The target, a PilZ domain protein from Desulfuromonadia: MADKRRIKRLRKRLSVKFGLLQTDRIAFTEDISHHGLFIKTANVASPGSDVKVDLAIDETTLVRMEARVMWAKKVPANMLRLVKKSGMGVRIIRILDGEDAFNALCRELDRY

The starting design, a 64-residue minibinder: EDLIERIARRLREVPAEDIEKFAAWAFDELQELARRNPDLDTDTAQRIADRILELLAEYERENQ

This is the structural model for those sequences.
């Protein structure tokens, strides 16, 4: 464990769909903030790419956004304890739909 | 000053049973760095991510 007080982290696992041209890849988030997400997937996009992301807040609420891949974590298979941790950190460029729901989610996470 | 130096220093003290939590912490720190620094470019962020993976791979080899 780090010896510093934990930096506040907004951990939330939600279902997402993402892709470069269309949102055809299924994954889950691990972290969510007002400005970015970490998407846990073995199918990472290249850093610098812009991806479309559909974030399912619940069964009836979808947030649609465009984001940029800032970095990708491809864990080699020979690091078995870590292999499930592949994914990519993305920065949100703009929210196309569902912005109020997304902002409410982020404020709810900030309270805890 | 940097995230990599802090990670490398802390990694020396991490027990093998904690490596998954430590790795999660390290990449959370990178995500926070990117959030706090809008000017951080993707090449730099990816180099940091790659260095974290290199350190973890070295740790795994030494702690077989």
């Amino acid at each position: 464990m780090a010896d510093k007080r934990r930096i506040k982290r907004l951990r939330k696992r939600l279902s997402v769909k993402f892709g470069l041209l269309q949102t055809d890849r299924i994954a889950f988030t691990e972290d969510i903030s007002h400005h970015g997400l970490f998407i846990k997937t073995a199918n990472v996009a290249s850093p610098g790419s812009d991806v479309k992301v559909d974030l399912a807040i619940d069964e009836t609420t979808l947030v649609r956004m465009e984001a940029r891949v800032m970095w990708a974590k491809k864990v080699p298979a020979n690091m078995l304890r870590l292999v499930k941790k592949s994914g990519m950190g993305v920065r949100i460029i703009r929210i196309l739909d569902g912005e109020d729901a997304f902002n409410a989610l982020c404020r709810e996470l900030d309270r805890y | 000053e940097d995230l990599i130096e802090r990670i490398a220093r802390r990694l020396r003290e991490v027990p093998a049973e904690d490596i998954e939590k430590f790795a999660a912490w390290a990449f959370d720190e990178l995500q926070e760095l990117a959030r706090r620094n809008p000017d951080l470019d993707t090449d730099t962020a990816q180099r940091i991510a790659d260095r974290i993976l290199e350190l973890l791979a070295e740790y795994e080899r030494e702690n077989q």

The site spanned the target's strand residues Met70, Trp71 and Arg91, flanked by Arg9 and Arg11 on one side and Met79, Arg81 and Leu82 on the other. The binder covered it with its second and third helices and their connecting loop. All structures and binding effects described here were computed, not measured.

## Step 1: R35N

Binder Arg35, in helix 2, lay against target His35. With R35N the design ranked higher and became the current lead. Asn35 hydrogen-bonded to target Ser33, while binder Gln31 and Arg36 gained contacts with target Arg9 and Ile7. A short, neutral side chain probably suited this arginine-rich surface.

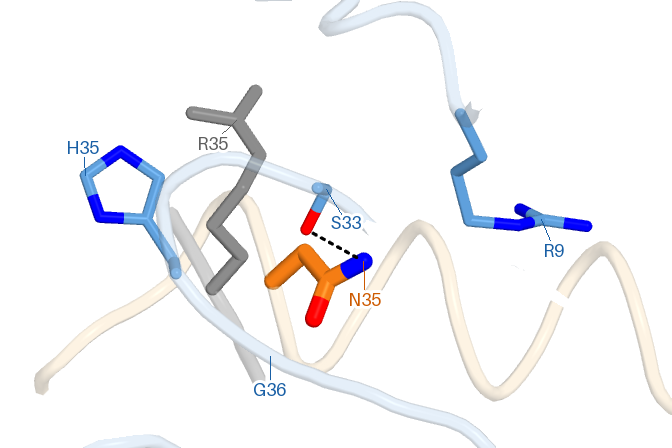
R35N near target Ser33 and His35, with the old side chain gray, the new one orange and target residues blue. Each close-up shows one of several predicted models, with close polar atoms joined by dashes; the description keeps to bonds found in a majority of the models.

## Step 2: R36P

R36P replaced an arginine at the end of helix 2 that touched target Arg5 and Ile7 and hydrogen-bonded to the Arg5 backbone. The variant ranked far lower, and no reliable binding mode emerged. Proline lacks a backbone NH and may have distorted the helix.

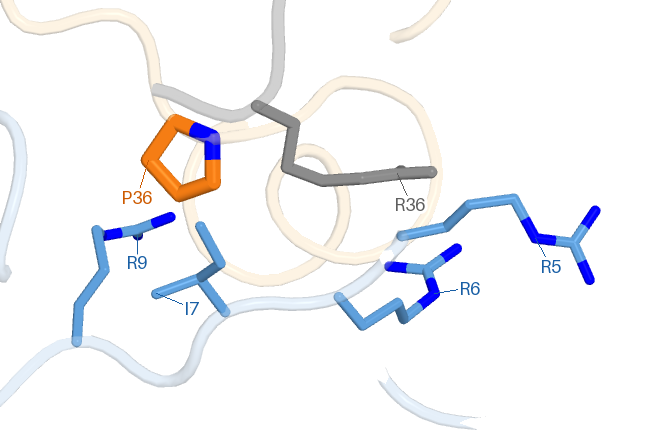
R36P, overlaid on the earlier design's pose, near target Arg5 and Ile7.

## Step 3: A45W

Binder Ala45, in helix 3, only grazed target Met70 and Trp71. A45W underperformed badly in silico and could not be placed on the target with confidence. There was probably too little room for an indole ring.

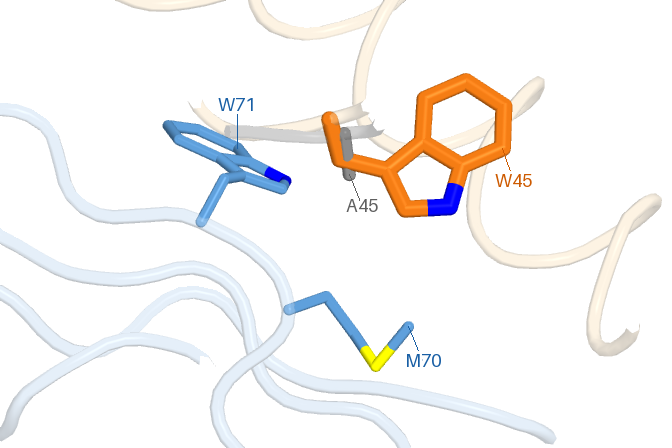
A45W beside target Met70 and Trp71.

## Step 4: L40V

In the binder's loop, Leu40 hydrogen-bonded through its backbone to target Arg91. L40V outperformed the current lead in silico and replaced it. Val40 kept that bond, but the bonds from binder Asn35 to target Ser33 and from binder Pro38 to target Arg91 disappeared. The contacts did not explain the gain.

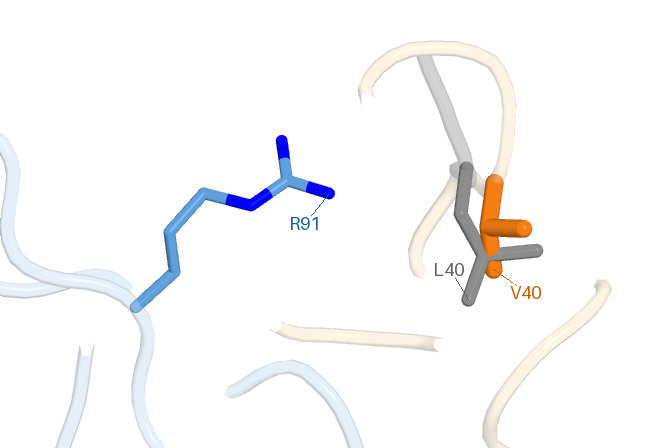
L40V near target Arg91.

## Step 5: E60Q

Binder Glu60, in helix 3, formed a salt bridge with target Arg81 and rested on Leu82. E60Q left the ranking essentially unchanged and was not adopted. Gln60 still touched target Leu82 and hydrogen-bonded to the Asn78 backbone, perhaps offsetting the lost salt bridge.

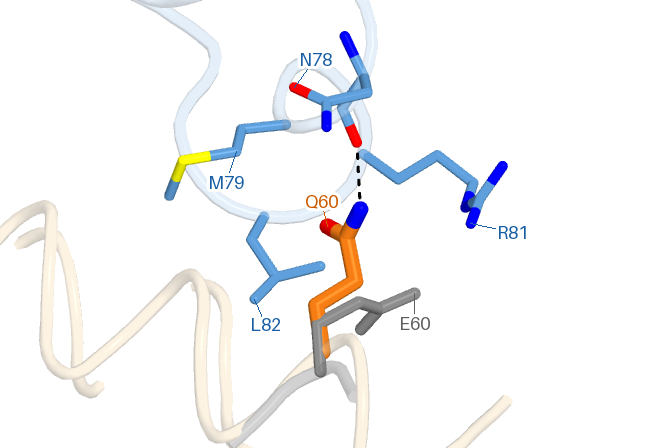
E60Q near target Asn78, Arg81 and Leu82.

## Step 6: L53M and E60Q

E60Q again removed the salt bridge to target Arg81, now alongside L53M in helix 3, where leucine had only brushed target Lys74 and Met79. The pair ranked higher, and both were carried forward. Met53 packed against target Met79, Gln60 behaved as before, and binder Glu20 shifted from target Arg81 to Lys84. Since E60Q alone had been neutral, the likely source of the gain was methionine's longer, flexible reach.

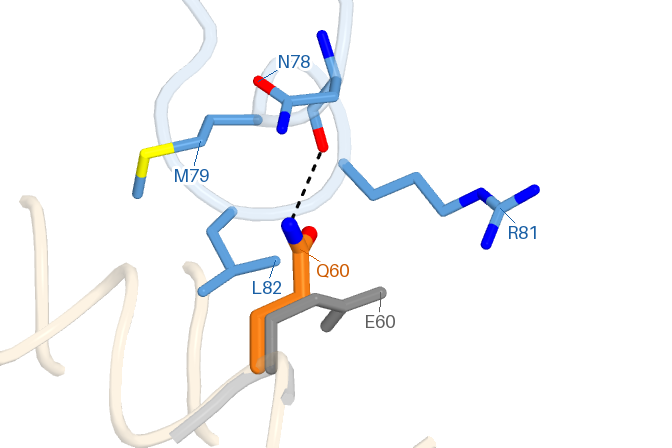
E60Q near target Asn78, Met79, Arg81 and Leu82.

## Step 7: M53N

M53N put an amide in place of the methionine resting on target Met79. This substitution was expected to hurt binding severely. Asn53 made only glancing contact with target Lys73 and Val83, and binder Ala57 also lost touch with Met79. Asparagine was probably too short and polar for this hydrophobic patch.

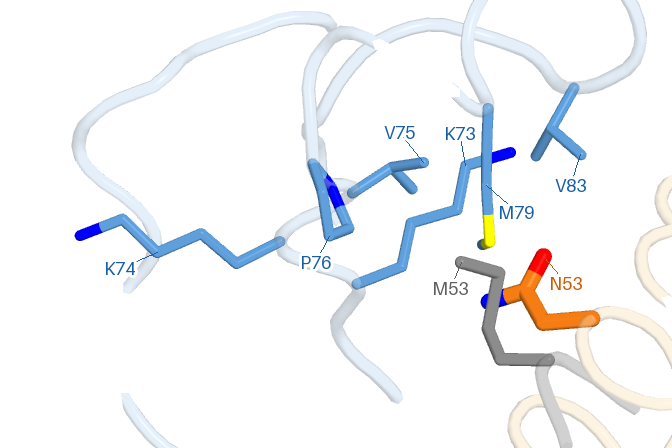
M53N near target Lys73, Met79 and Val83.

## Step 8: N35Y

In the current lead, binder Asn35 lay against target His35. N35Y ranked much lower. Tyr35 touched target His35, Gly36, Val90 and Arg91 and hydrogen-bonded to the Leu37 and Val90 backbones. However, binder Gln31 lost its bond to target Trp71, and binder Val40 its bond to target Arg91. The ring seemed to win its contacts by displacing more useful ones.

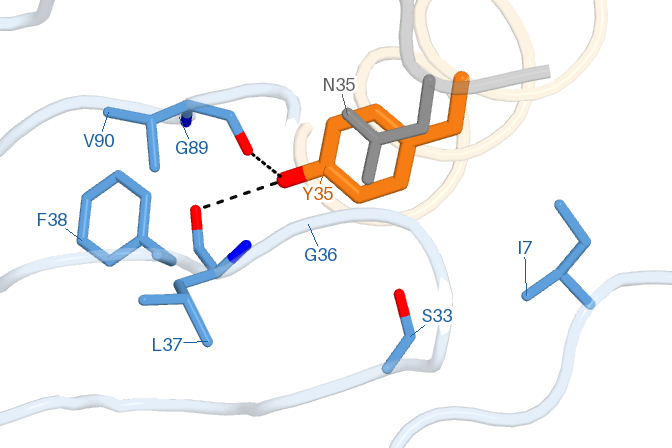
N35Y near target Gly36, Leu37 and Val90.

## Step 9: R36K

By this point binder Arg36 had no persistent contact with the target. R36K made no appreciable difference in silico and was set aside. Lys36 touched target Ile7, and binder Glu29 paired with target Arg6. Unlike proline, lysine preserved both charge and helix compatibility, which probably explained the tolerance.

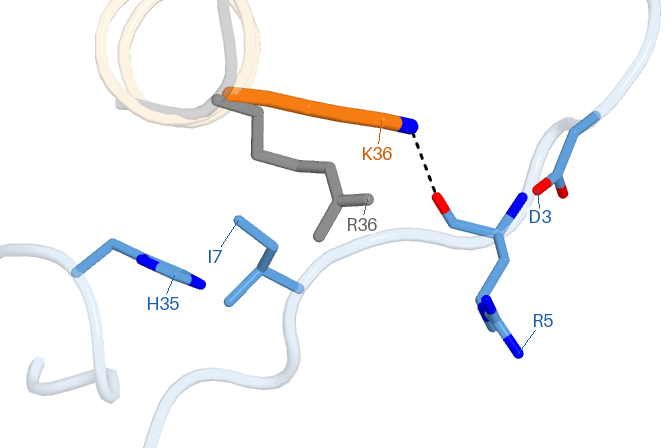
R36K near target Arg5 and Ile7.

## Step 10: T42N and M53H

Both substitutions lay in helix 3, where Thr42 nestled among target Pro47, Gly48, Arg68 and Met70, and Met53 met target Met79. The variant ranked far below the current lead, with no trustworthy model of the complex. Both changes made packing residues more polar, but their effects could not be separated.

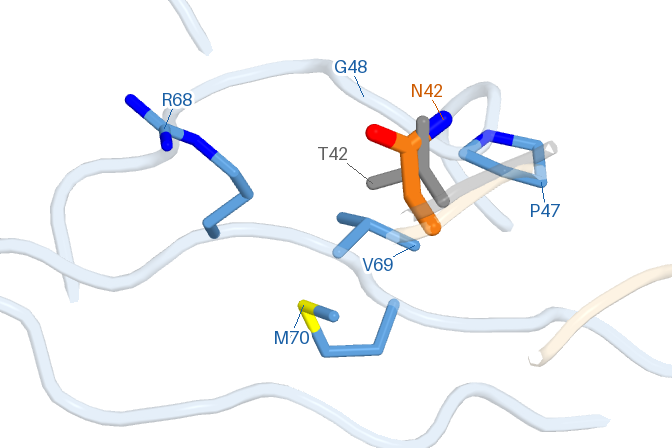
T42N near target Pro47, Gly48, Arg68 and Met70.

## Step 11: A34V

Binder Ala34, in helix 2, made a backbone hydrogen bond to target Arg91. A34V was expected to help binding and became the current lead. Val34 gave up that bond and packed against target Met70. Binder Gln31 switched its backbone partner from target Leu37 to Val90, and binder Asn35 regained target Ser33. The two added methyl groups probably filled space beside the methionine.

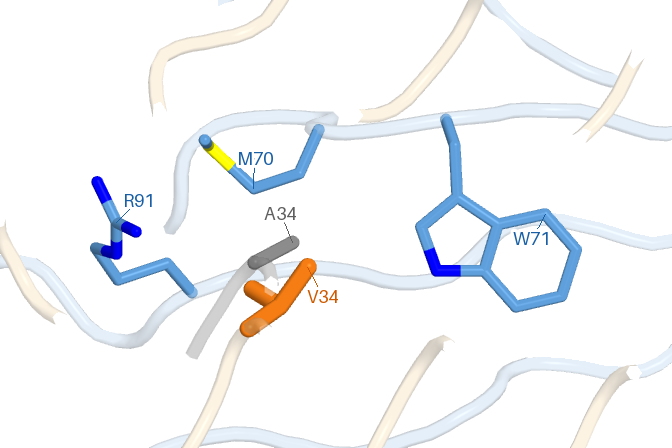
A34V near target Met70, Trp71 and Arg91.

## Step 12: E29I

Binder Glu29, in helix 2, now formed a salt bridge with target Arg6. E29I underperformed in silico. Ile29 found no lasting partner, and binder Gln46 lost its packing against target Trp71. Removing a complementary charge was the likely cost.

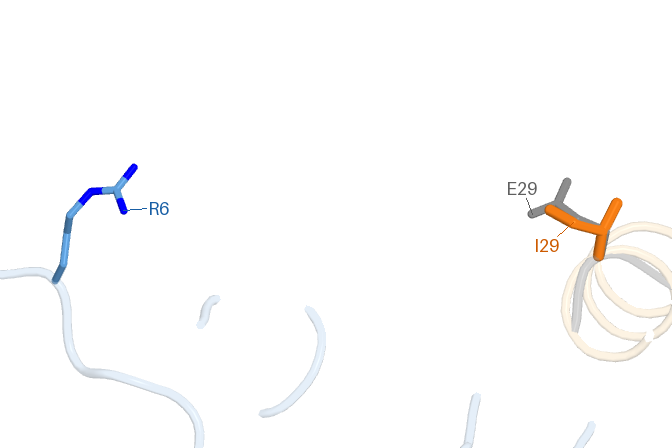
E29I near target Arg6.

## Step 13: A57Y

A57Y enlarged a helix 3 alanine that touched target Met79. The design ranked lower. Tyr57 touched the same methionine and gained no other partner, so the contacts offered no clear explanation, though crowding was possible.

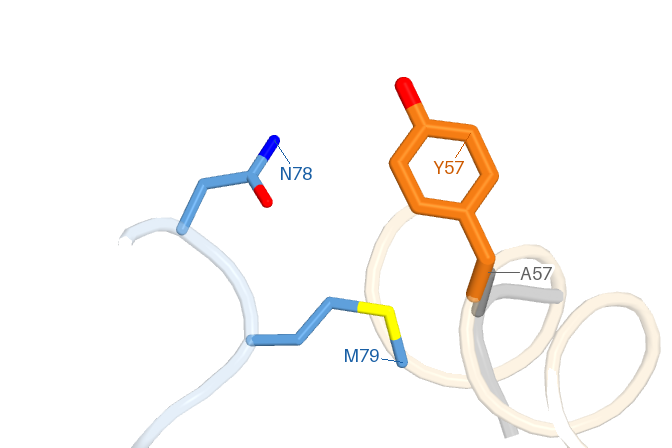
A57Y near target Asn78 and Met79.

## Step 14: E20D

Binder Glu20, in helix 2, leaned on target Lys84. With E20D the design ranked about level with the current lead, which was retained. Asp20 kept both the contact and the charge, suggesting that length mattered little here.

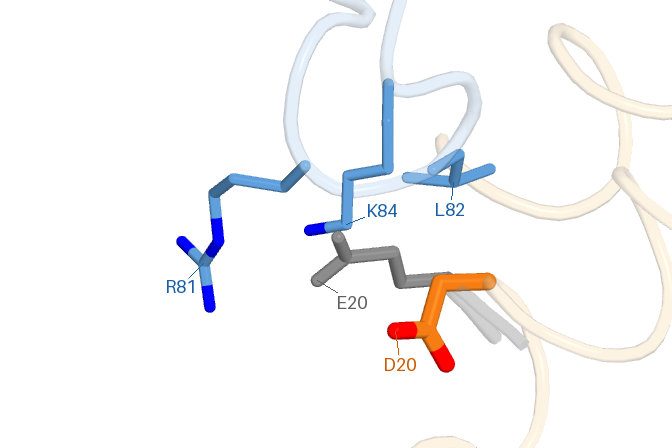
E20D near target Arg81, Leu82 and Lys84.

## Step 15: I19L and K21R

In helix 2, Ile19 packed against target Leu82, while Lys21 had no stable partner. Together, I19L and K21R were expected to hurt binding. Leu19 still met target Leu82 and Arg21 remained unengaged, but binder Gln60 lost target Leu82 and binder Gln46 stopped packing on target Trp71. Neither substitution could be singled out.

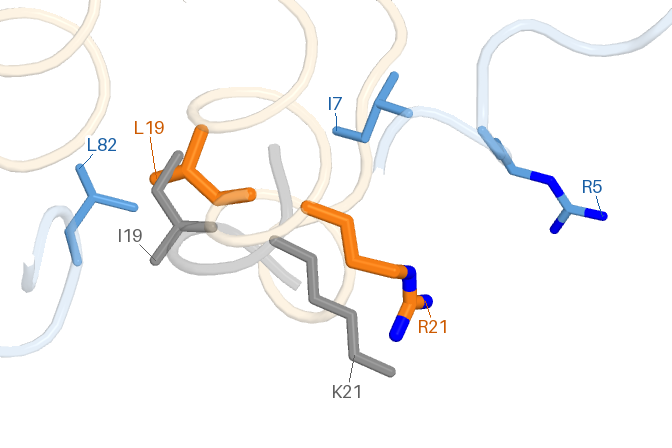
I19L and K21R with target Arg5, Ile7 and Leu82.

## Step 16: I19L and N63H

The isoleucine against target Leu82 was again changed by I19L, this time with N63H at a helix 3 position that made no consistent target contact. This pair also ranked lower. Leu19 kept its partner and His63 found none. The shared I19L was the natural suspect, but it was never tested alone, and the contacts showed no clear cause.

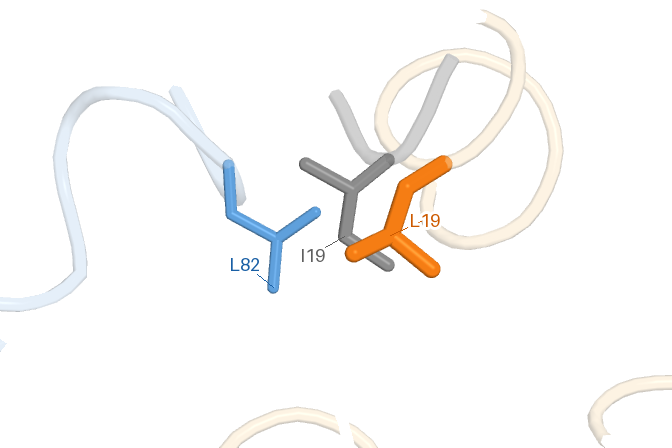
I19L near target Leu82.

## The final design

The best design, from step 11, carried A34V, R35N, L40V, L53M and E60Q. It ranked far higher than the starting design and had a confidently predicted interface.

Its sequence: EDLIERIARRLREVPAEDIEKFAAWAFDELQELVNRNPDVDTDTAQRIADRIMELLAEYQRENQ

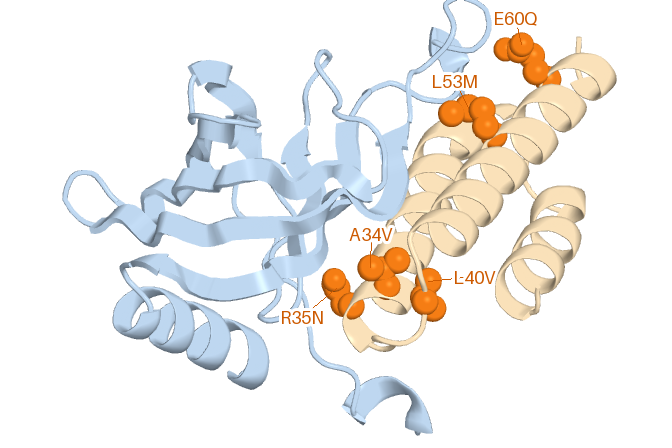
The final complex, with the target pale blue, the binder pale orange and side chains that differ from the start as orange spheres.

The predictions favored close hydrophobic packing around target Met70 and Trp71, supplied by binder Phe27, Leu30, Val34, Thr42, Ala45 and Ala49, with hydrogen bonds from binder Gln31 and Gln46. A second patch, target Met79, Leu82 and Val83, was best served by a long nonpolar side chain at binder position 53, a small one at 57 and probably isoleucine at 19.

Around these patches, the models favored a short amide at binder position 35, valine at 40, and loop backbone bonds to target Arg91. Binder Asp28, Glu29 and Glu32 complemented target Arg11, Arg6 and Arg9, although only Glu29 was tested. Binder positions 20, 36 and 60 tolerated conservative changes. The predictions argued against large aromatic rings at binder positions 35, 45 and 57, proline at 36, a short polar residue at 53, and loss of the negative charge at 29.